Nanobody variants against a bacterial DUF1795 domain-containing protein

The target is a bacterial DUF1795 domain-containing protein: MPKFQGSGFAIEFPEQCIDASVYTFAFPAMGNDSPYMTIRVEKRSEAPDLKALVNQEMEALSDKVEAFQLISQAVGKRSGADGIMSICEWGEGPARVRQKLLLMLQCGETVHLYKLSAISLAANQVATDPLFDQLFRSFTPNAIQLP

The starting nanobody, numbered sequentially rather than by an antibody scheme, is: EVQLVESGGGVVQPGGSLRLSCAASGFTISEHIMYWYRQAAGIERELIASIWIFGGKIYVKSVKGRFTISRDNSENTMYLQMNSLRAEDTGLYYCAKTKYGLISPDSDVDNYPDYWGQGTLVTVSS

A model of the two together, with the target as the first chain:
């Protein structure tokens, strides 16, 4: 098993090991909110049906939370990758959550599925939407470097 | 001119079924997120089901498995099939749509429901 090189560490894994890392980025507090983003990349043997996958993700979330509401959907391409952005909210009162979910599919020599989730309090939308939208616009899918 | 007209409400006994219709004009329902809400007397309006642009369907826990949302794009009409009705399902049922469709605005523009029908009354009584 080749050595896995992380940020500030190295470790040797067996060859059958699969990297299921989720990158998590927390932003400085915005009042009583601690906005954050997660990024997951999956290497796939076949391209999934992106619309069906989005439906599955939203349905699964709706089963776990109260007062779920889908607010917006948008489609587009970035650097050759198809993407679907869905915006939803759940919960009630000052704890109500707003989530922006981007699923992107890049089909090249290998298939890569990107899942980006940006989460904040719904009450802070005016501050957090510009922050997250700029991050999403800067996101560049890259098919290399996946195990 | 945007219109949403609900129909199919009525009086039914517990365990019975009703099918509500939401006839839409002035826009294409398959291009918007569409919702069913209900309101019992003295209670705030409650989202109970939605159907989104790619055909995904979301239900609140209290109706999941009993209610089915659907649409017929050729008739520009949304439906709510309500089975195994209970007394707590009594209320005024509304359909609603998002302001914008699939070519949705940037994240800087709200897309909350902005148009509502007048409602159709469902009464479940023994």
């Amino acid at each position: 098993m080749p050595k896995f090189q992380g940020s500030g560490f190295a470790i040797e894994f067996p060859e059958q090991c699969i990297d299921a890392s989720v990158y998590t980025f927390a932003f400085p507090a915005m009042g009583n909110d601690s906005p954050y983003m997660t990024i997951r990349v999956e290497k796939r043997s076949e391209a999934p049906d992106l619309k069906a996958l989005v439906n599955q993700e939203m349905e699964a979330l709706s089963d776990k939370v109260e007062a779920f509401q889908l607010i917006s959907q948008a489609v587009g391409k970035r650097s050759g990758a198809d993407g679907i952005m869905s915006i939803c909210e759940w919960g009630e009162g000052p704890a109500r959550v707003r989530q922006k979910l981007l699923l992107m599919l890049q089909c090249g020599e290998t298939v890569h599925l990107y899942k980006l989730s940006a989460i904040s309090l719904a009450a802070n939308q005016v501050a957090t939407d510009p922050l997250f939208d700029q991050l999403f616009r800067s996101f560049t899918p890259n098919a290399i470097q996946l195990p | 001119e945007v219109q949403l007209v609900e129909s199919g409400g009525g009086v039914v006994q517990p365990g019975g079924s009703l099918r509500l219709s939401c006839a839409a004009s002035g826009f294409t329902i398959s291009e918007h997120i569409m919702y069913w809400y209900r309101q019992a007397a003295g209670i705030e309006r409650e989202l109970i089901a939605s159907i989104w642009i790619f055909g995904g369907k979301i239900y609140v826990k209290s109706v999941k498995g009993r209610f089915t949302i659907s649409r017929d794009n050729s008739e520009n009409t949304m439906y709510l099939q309500m089975n195994s009705l209970r007394a707590e399902d009594t209320g005024l049922y509304y359909c609603a749509k998002t302001k914008y469709g699939l070519i949705s605005p940037d994240s800087d523009v709200d897309n909350y429901p902005d148009y509502w029908g007048q409602g159709t009354l469902v009464t479940v009584s023994s």

All structures and binding effects here are computed estimates, which only experiments could confirm.

The first mutant carries Y112T in CDR3. The binder's Tyr112 lies against target Ile71 and Glu89 and hydrogen bonds to Glu89 and Gln125. Predicted binding is reduced, so the starting design remains the incumbent, the best design so far. The mutant cannot be placed reliably on the target. Threonine keeps a hydroxyl, but is probably too short to reach the same partners or cover Ile71 as the ring does.

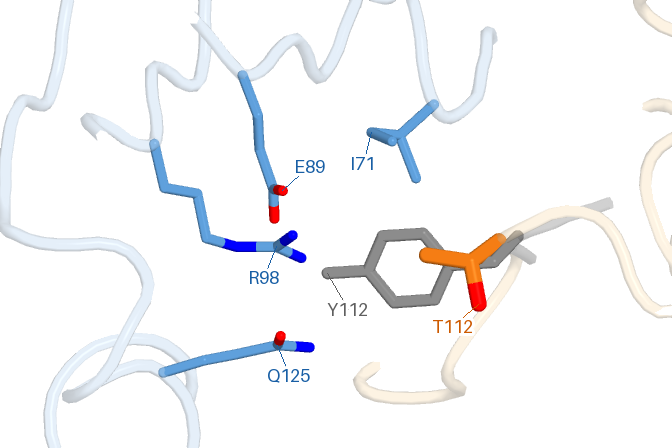
Y112T beside target Ile71, Glu89, Arg98 and Gln125, with the old side chain gray, the new one orange and target residues blue. These views use one predicted model apiece and draw its polar contacts as dashes; only those that persist from model to model count as bonds in the text.

W52D alters a CDR2 tryptophan that rests on target Asn55, Met58, Leu70 and Gln73 and hydrogen bonds to Asn55. The mutant is inferior by the score, and its binding geometry is uncertain. A small charged side chain is likely a poor cover for the hydrophobic methionine and leucine.

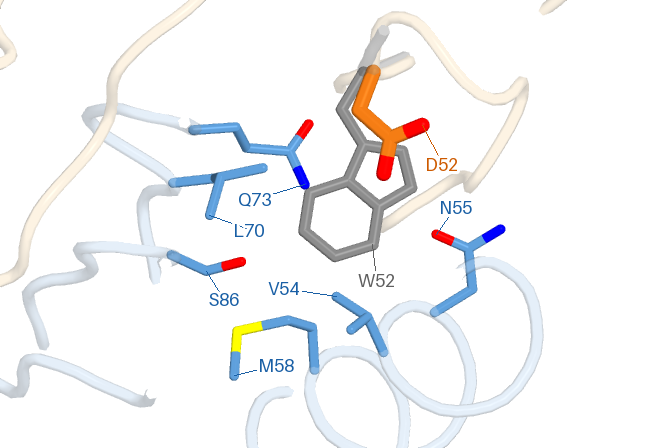
W52D laid onto the earlier design's pose, with target Asn55, Met58, Leu70 and Gln73.

F54Y adds a hydroxyl to the CDR2 ring that sits among target Lys51, Gln73, Val75 and Ile84. This reduces predicted binding. No dependable model of the complex emerges, but the hydroxyl may crowd the site or lose contact with water near the valine and isoleucine.

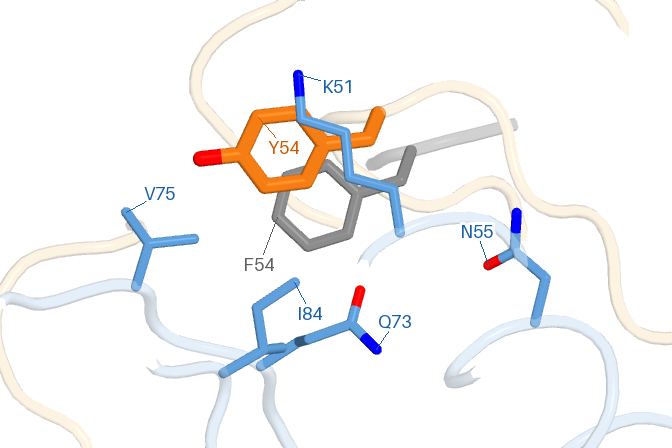
F54Y with target Lys51, Gln73, Val75 and Ile84.

F54W puts a larger ring in place of the same phenylalanine, next to target Val75 and Ile84. By the score it is inferior to the incumbent, and Phe54 stays. Its placement is also unresolved. Together with the tyrosine result, this suggests a site with little tolerance for added bulk or polarity.

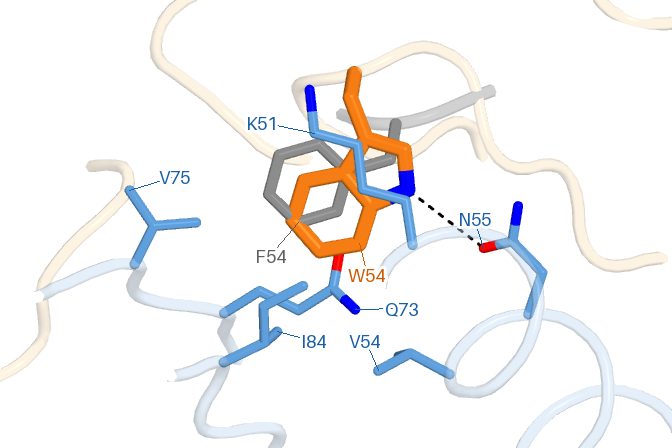
F54W with target Lys51, Val54, Gln73, Val75 and Ile84.

W52F keeps an aromatic ring where the binder's Trp52 covers target Met58 and Leu70 and bonds to Asn55. Predicted binding is reduced. The new contacts cannot be assigned with confidence. Since neither phenylalanine nor aspartate matches tryptophan, the position probably benefits from the broad indole surface, its hydrogen-bond donor, or both.

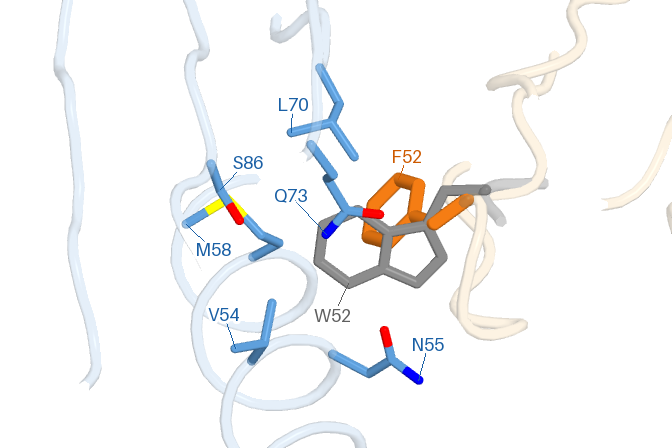
W52F with target Asn55, Met58, Leu70 and Gln73.

S107Y enlarges a CDR3 serine that only grazes target Asp133. Predicted binding is essentially unchanged, and the substitution is not kept. The tyrosine hydrogen bonds to the backbone of target Gly76 and lies against Gly76, Arg78, Met85 and Leu102 of the target. Binder Asp110 gains a salt bridge to target Arg98, while binder Trp52 loses its bond to target Asn55. Gains and losses may offset each other, so added contacts need not mean a better design.

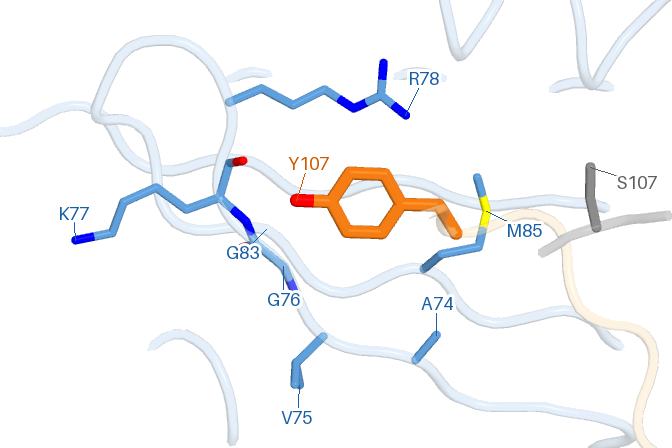
S107Y, with the old binder laid onto the new pose, near target Gly76, Arg78 and Met85.

I103Q changes a CDR3 isoleucine that has no persistent contact with the target. Predicted binding is improved, and this mutant becomes the incumbent. Gln103 hydrogen bonds to target Ser72 and pairs its backbone with those of Gln73 and Val75. Nearby, binder Leu102 meets target Ala74, and binder Pro105 meets target Val75 and Gly76. The polar side chain plausibly helps the loop settle along this target strand, where main-chain bonds can hold it.

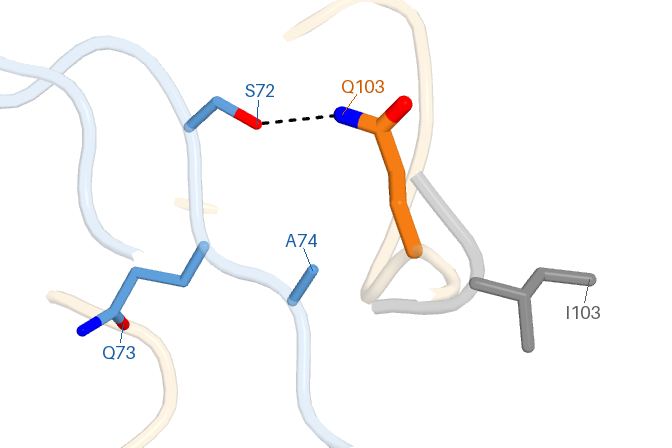
I103Q with target Ser72, Gln73 and Ala74.

D108I replaces a CDR3 aspartate that touches target Asp133 and sits close to the negative charges of both Asp129 and Asp133. The mutant is superior by the score and is carried forward, with I103Q retained. Ile108 occupies a different patch, against target Ser72, Gln73, Ala74, Met85 and Ile87. The backbones of binder Val109 and Lys57 gain bonds to target Ser72 and Glu59 respectively, though some CDR1 packing is lost. Relief of charge repulsion and new hydrophobic burial probably both contribute.

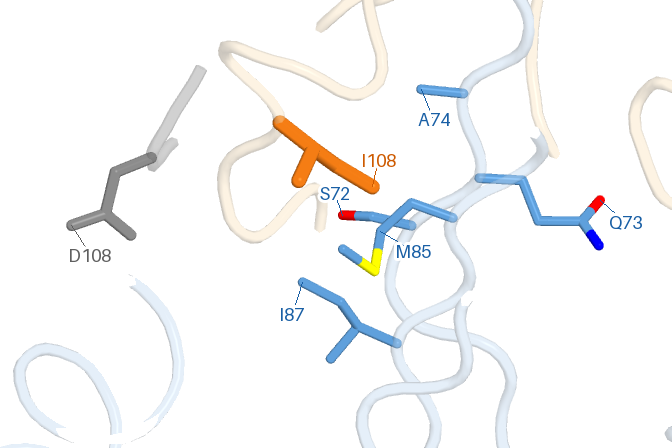
D108I, with the old binder laid onto the new pose, near target Ser72, Ala74, Met85 and Ile87.

I58S shortens a CDR2 side chain that contacts target Glu59, Ser62 and Phe68. Predicted binding is greatly improved, and the substitution joins the incumbent. Ser58 keeps only the Phe68 contact. Binder Ile33 and Tyr35 recover their packing against target Ile71 and Gln69, while binder Asp110 and Asn111 lose contacts with Ile71. A small polar residue may sit more easily beside the glutamate and let CDR1 settle, although the contacts do not fully explain so large a gain.

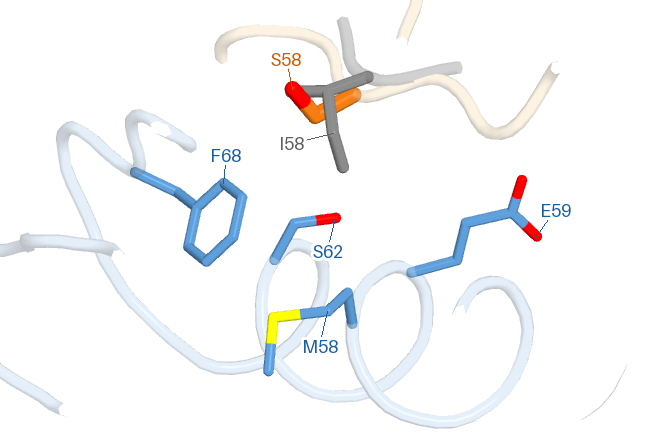
I58S with target Met58, Glu59, Ser62 and Phe68.

P113Q replaces a CDR3 proline in marginal contact with target Gln69. The mutant is about level by the score, so the proline stays. Gln113 forms a hydrogen bond to Gln69, but that bond may do little more than replace bonds to water.

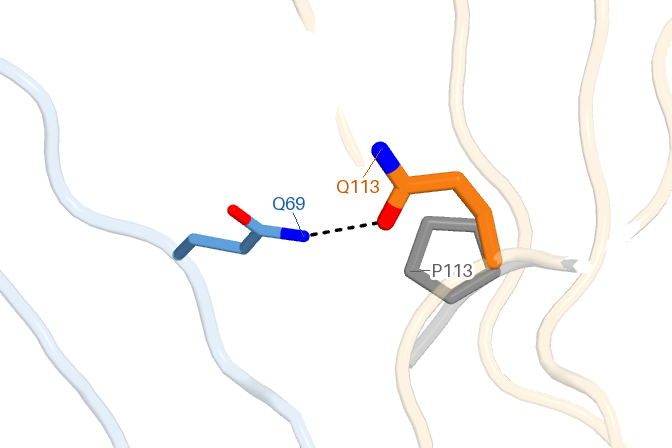
P113Q with target Gln69.

G56R puts a long, positively charged side chain on a CDR2 glycine that lightly brushes target Asn55 and Glu59. Predicted binding is sharply reduced, and the complex has no trustworthy arrangement. Despite the nearby glutamate, there may be no room for arginine, or the loop may need a backbone shape that glycine adopts most readily.

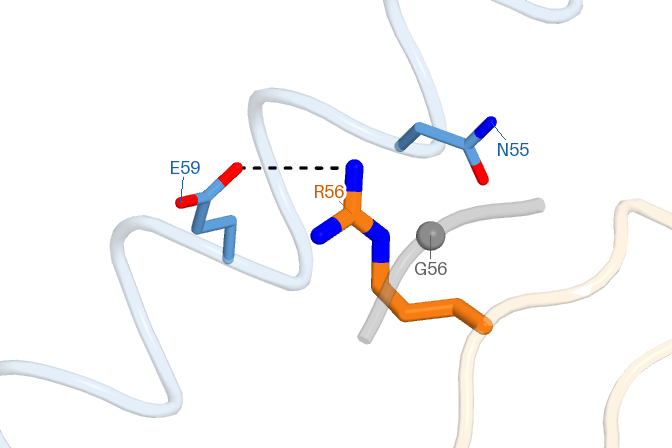
G56R with target Asn55 and Glu59.

F54M puts a flexible chain in place of the CDR2 ring that contacts target Lys51, Gln73, Val75 and Ile84. It leaves predicted binding about the same, and the incumbent keeps Phe54. Methionine reaches the same residues, preserves a backbone bond to target Asn55 and adds one to Gln73, while CDR3 loses some contact with Ala74 and Val75. Given the tyrosine and tryptophan results, the site seems to need a nonpolar group of suitable size, which need not be aromatic.

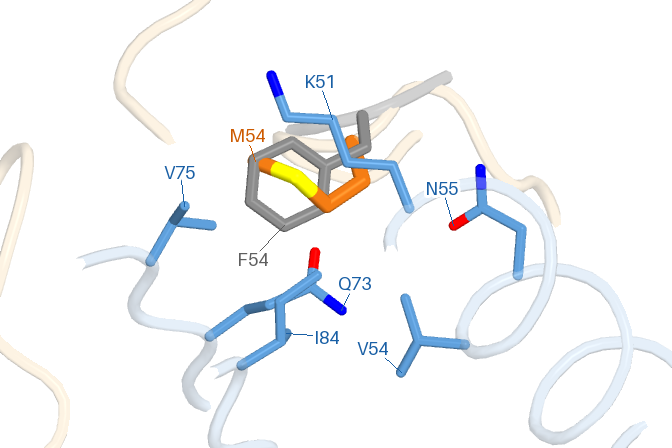
F54M with target Lys51, Asn55, Gln73, Val75 and Ile84.

L102F enlarges the CDR3 leucine that leans on target Val75. Predicted binding is effectively unchanged, and leucine is retained. The phenylalanine finds no lasting contact, and binder Gln103 loses its hold on target Ala74 and Val75. The contacts do not explain why these losses cost so little.

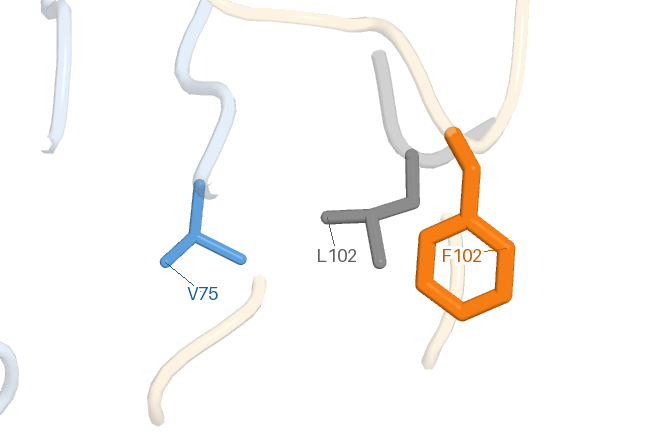
L102F with target Val75.

K57H changes a CDR2 lysine whose backbone hydrogen bonds to target Glu59. By the score the mutant is comparable to the incumbent, which stands. Histidine makes the same bond, and binder Phe54 gains contact with target Val54. A main-chain interaction is presumably indifferent to this exchange of side chains.

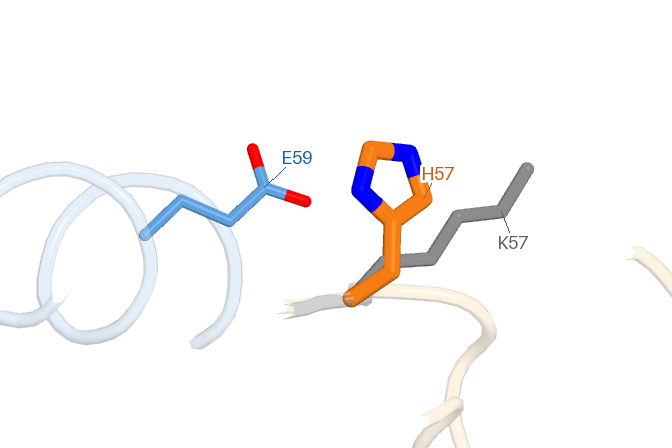
K57H with target Glu59.

T98S removes a methyl group from a CDR3 threonine that only skims target Ile71. Predicted binding shows no clear change, and the substitution is set aside. Ser98 has no stable target contact. Binder Gln103, Asp110 and Asn111 gain contacts at target Ile71 or Ser72, while binder Ile33 and Tyr35 lose contacts along target Gln69 to Ile71. This looks like an even trade between CDR3 and CDR1.

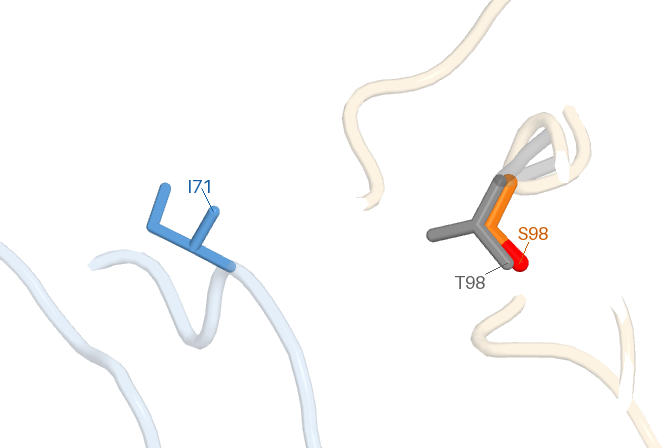
T98S with target Ile71.

I53D introduces a charge at a CDR2 isoleucine that has only slight contact with target Gln73. The mutant is far inferior by the score, and its position on the target is undetermined. The old contact is too slight to explain this. Isoleucine may support the loop that presents binder Trp52 and Phe54, and a partly buried carboxylate could disrupt it.

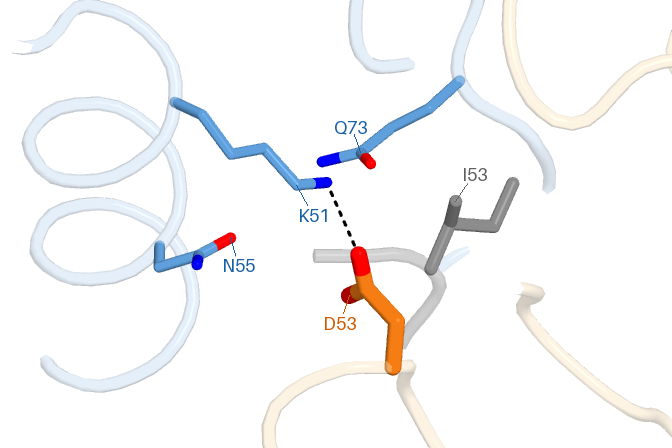
I53D with target Lys51, Asn55 and Gln73.

The best design overall combines I103Q, D108I and I58S. Its predicted binding is greatly improved over the start, and its interface is modelled with confidence.

Its sequence is: EVQLVESGGGVVQPGGSLRLSCAASGFTISEHIMYWYRQAAGIERELIASIWIFGGKSYVKSVKGRFTISRDNSENTMYLQMNSLRAEDTGLYYCAKTKYGLQSPDSIVDNYPDYWGQGTLVTVSS

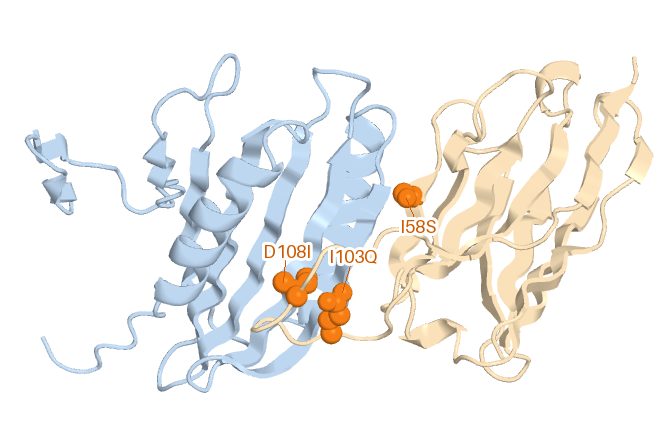
The whole final complex, with the target pale blue, the binder pale orange and the side chains changed by I58S, I103Q and D108I as orange spheres.

The predictions favor a binder that follows the target strand from Gln69 to Gly76 and covers the hydrophobic patches beside it. In CDR3, this means glutamine at 103 with its backbone paired to the strand, hydrophobic isoleucine at 108 against target Met85 and Ile87, and tyrosine at 112 reaching target Ile71 and Glu89. In CDR2, they favor tryptophan at 52 over target Met58 and Leu70, phenylalanine or methionine at 54 beside target Val75 and Ile84, and a small polar serine at 58. Binder Ile33, Tyr35, Tyr37 and Leu47 also line the strand, and binder Lys61 and Lys64 form salt bridges to target Glu66 and Asp63, though no mutant tests these positions.

The predictions disfavor an acidic residue at binder position 108 near target Asp129 and Asp133, smaller side chains at binder positions 52 and 112, and larger or more polar rings at 54. They weigh most heavily against arginine at 56 and aspartate at 53, so the binder's Gly56 and Ile53 are best preserved even though they make little direct contact with the target.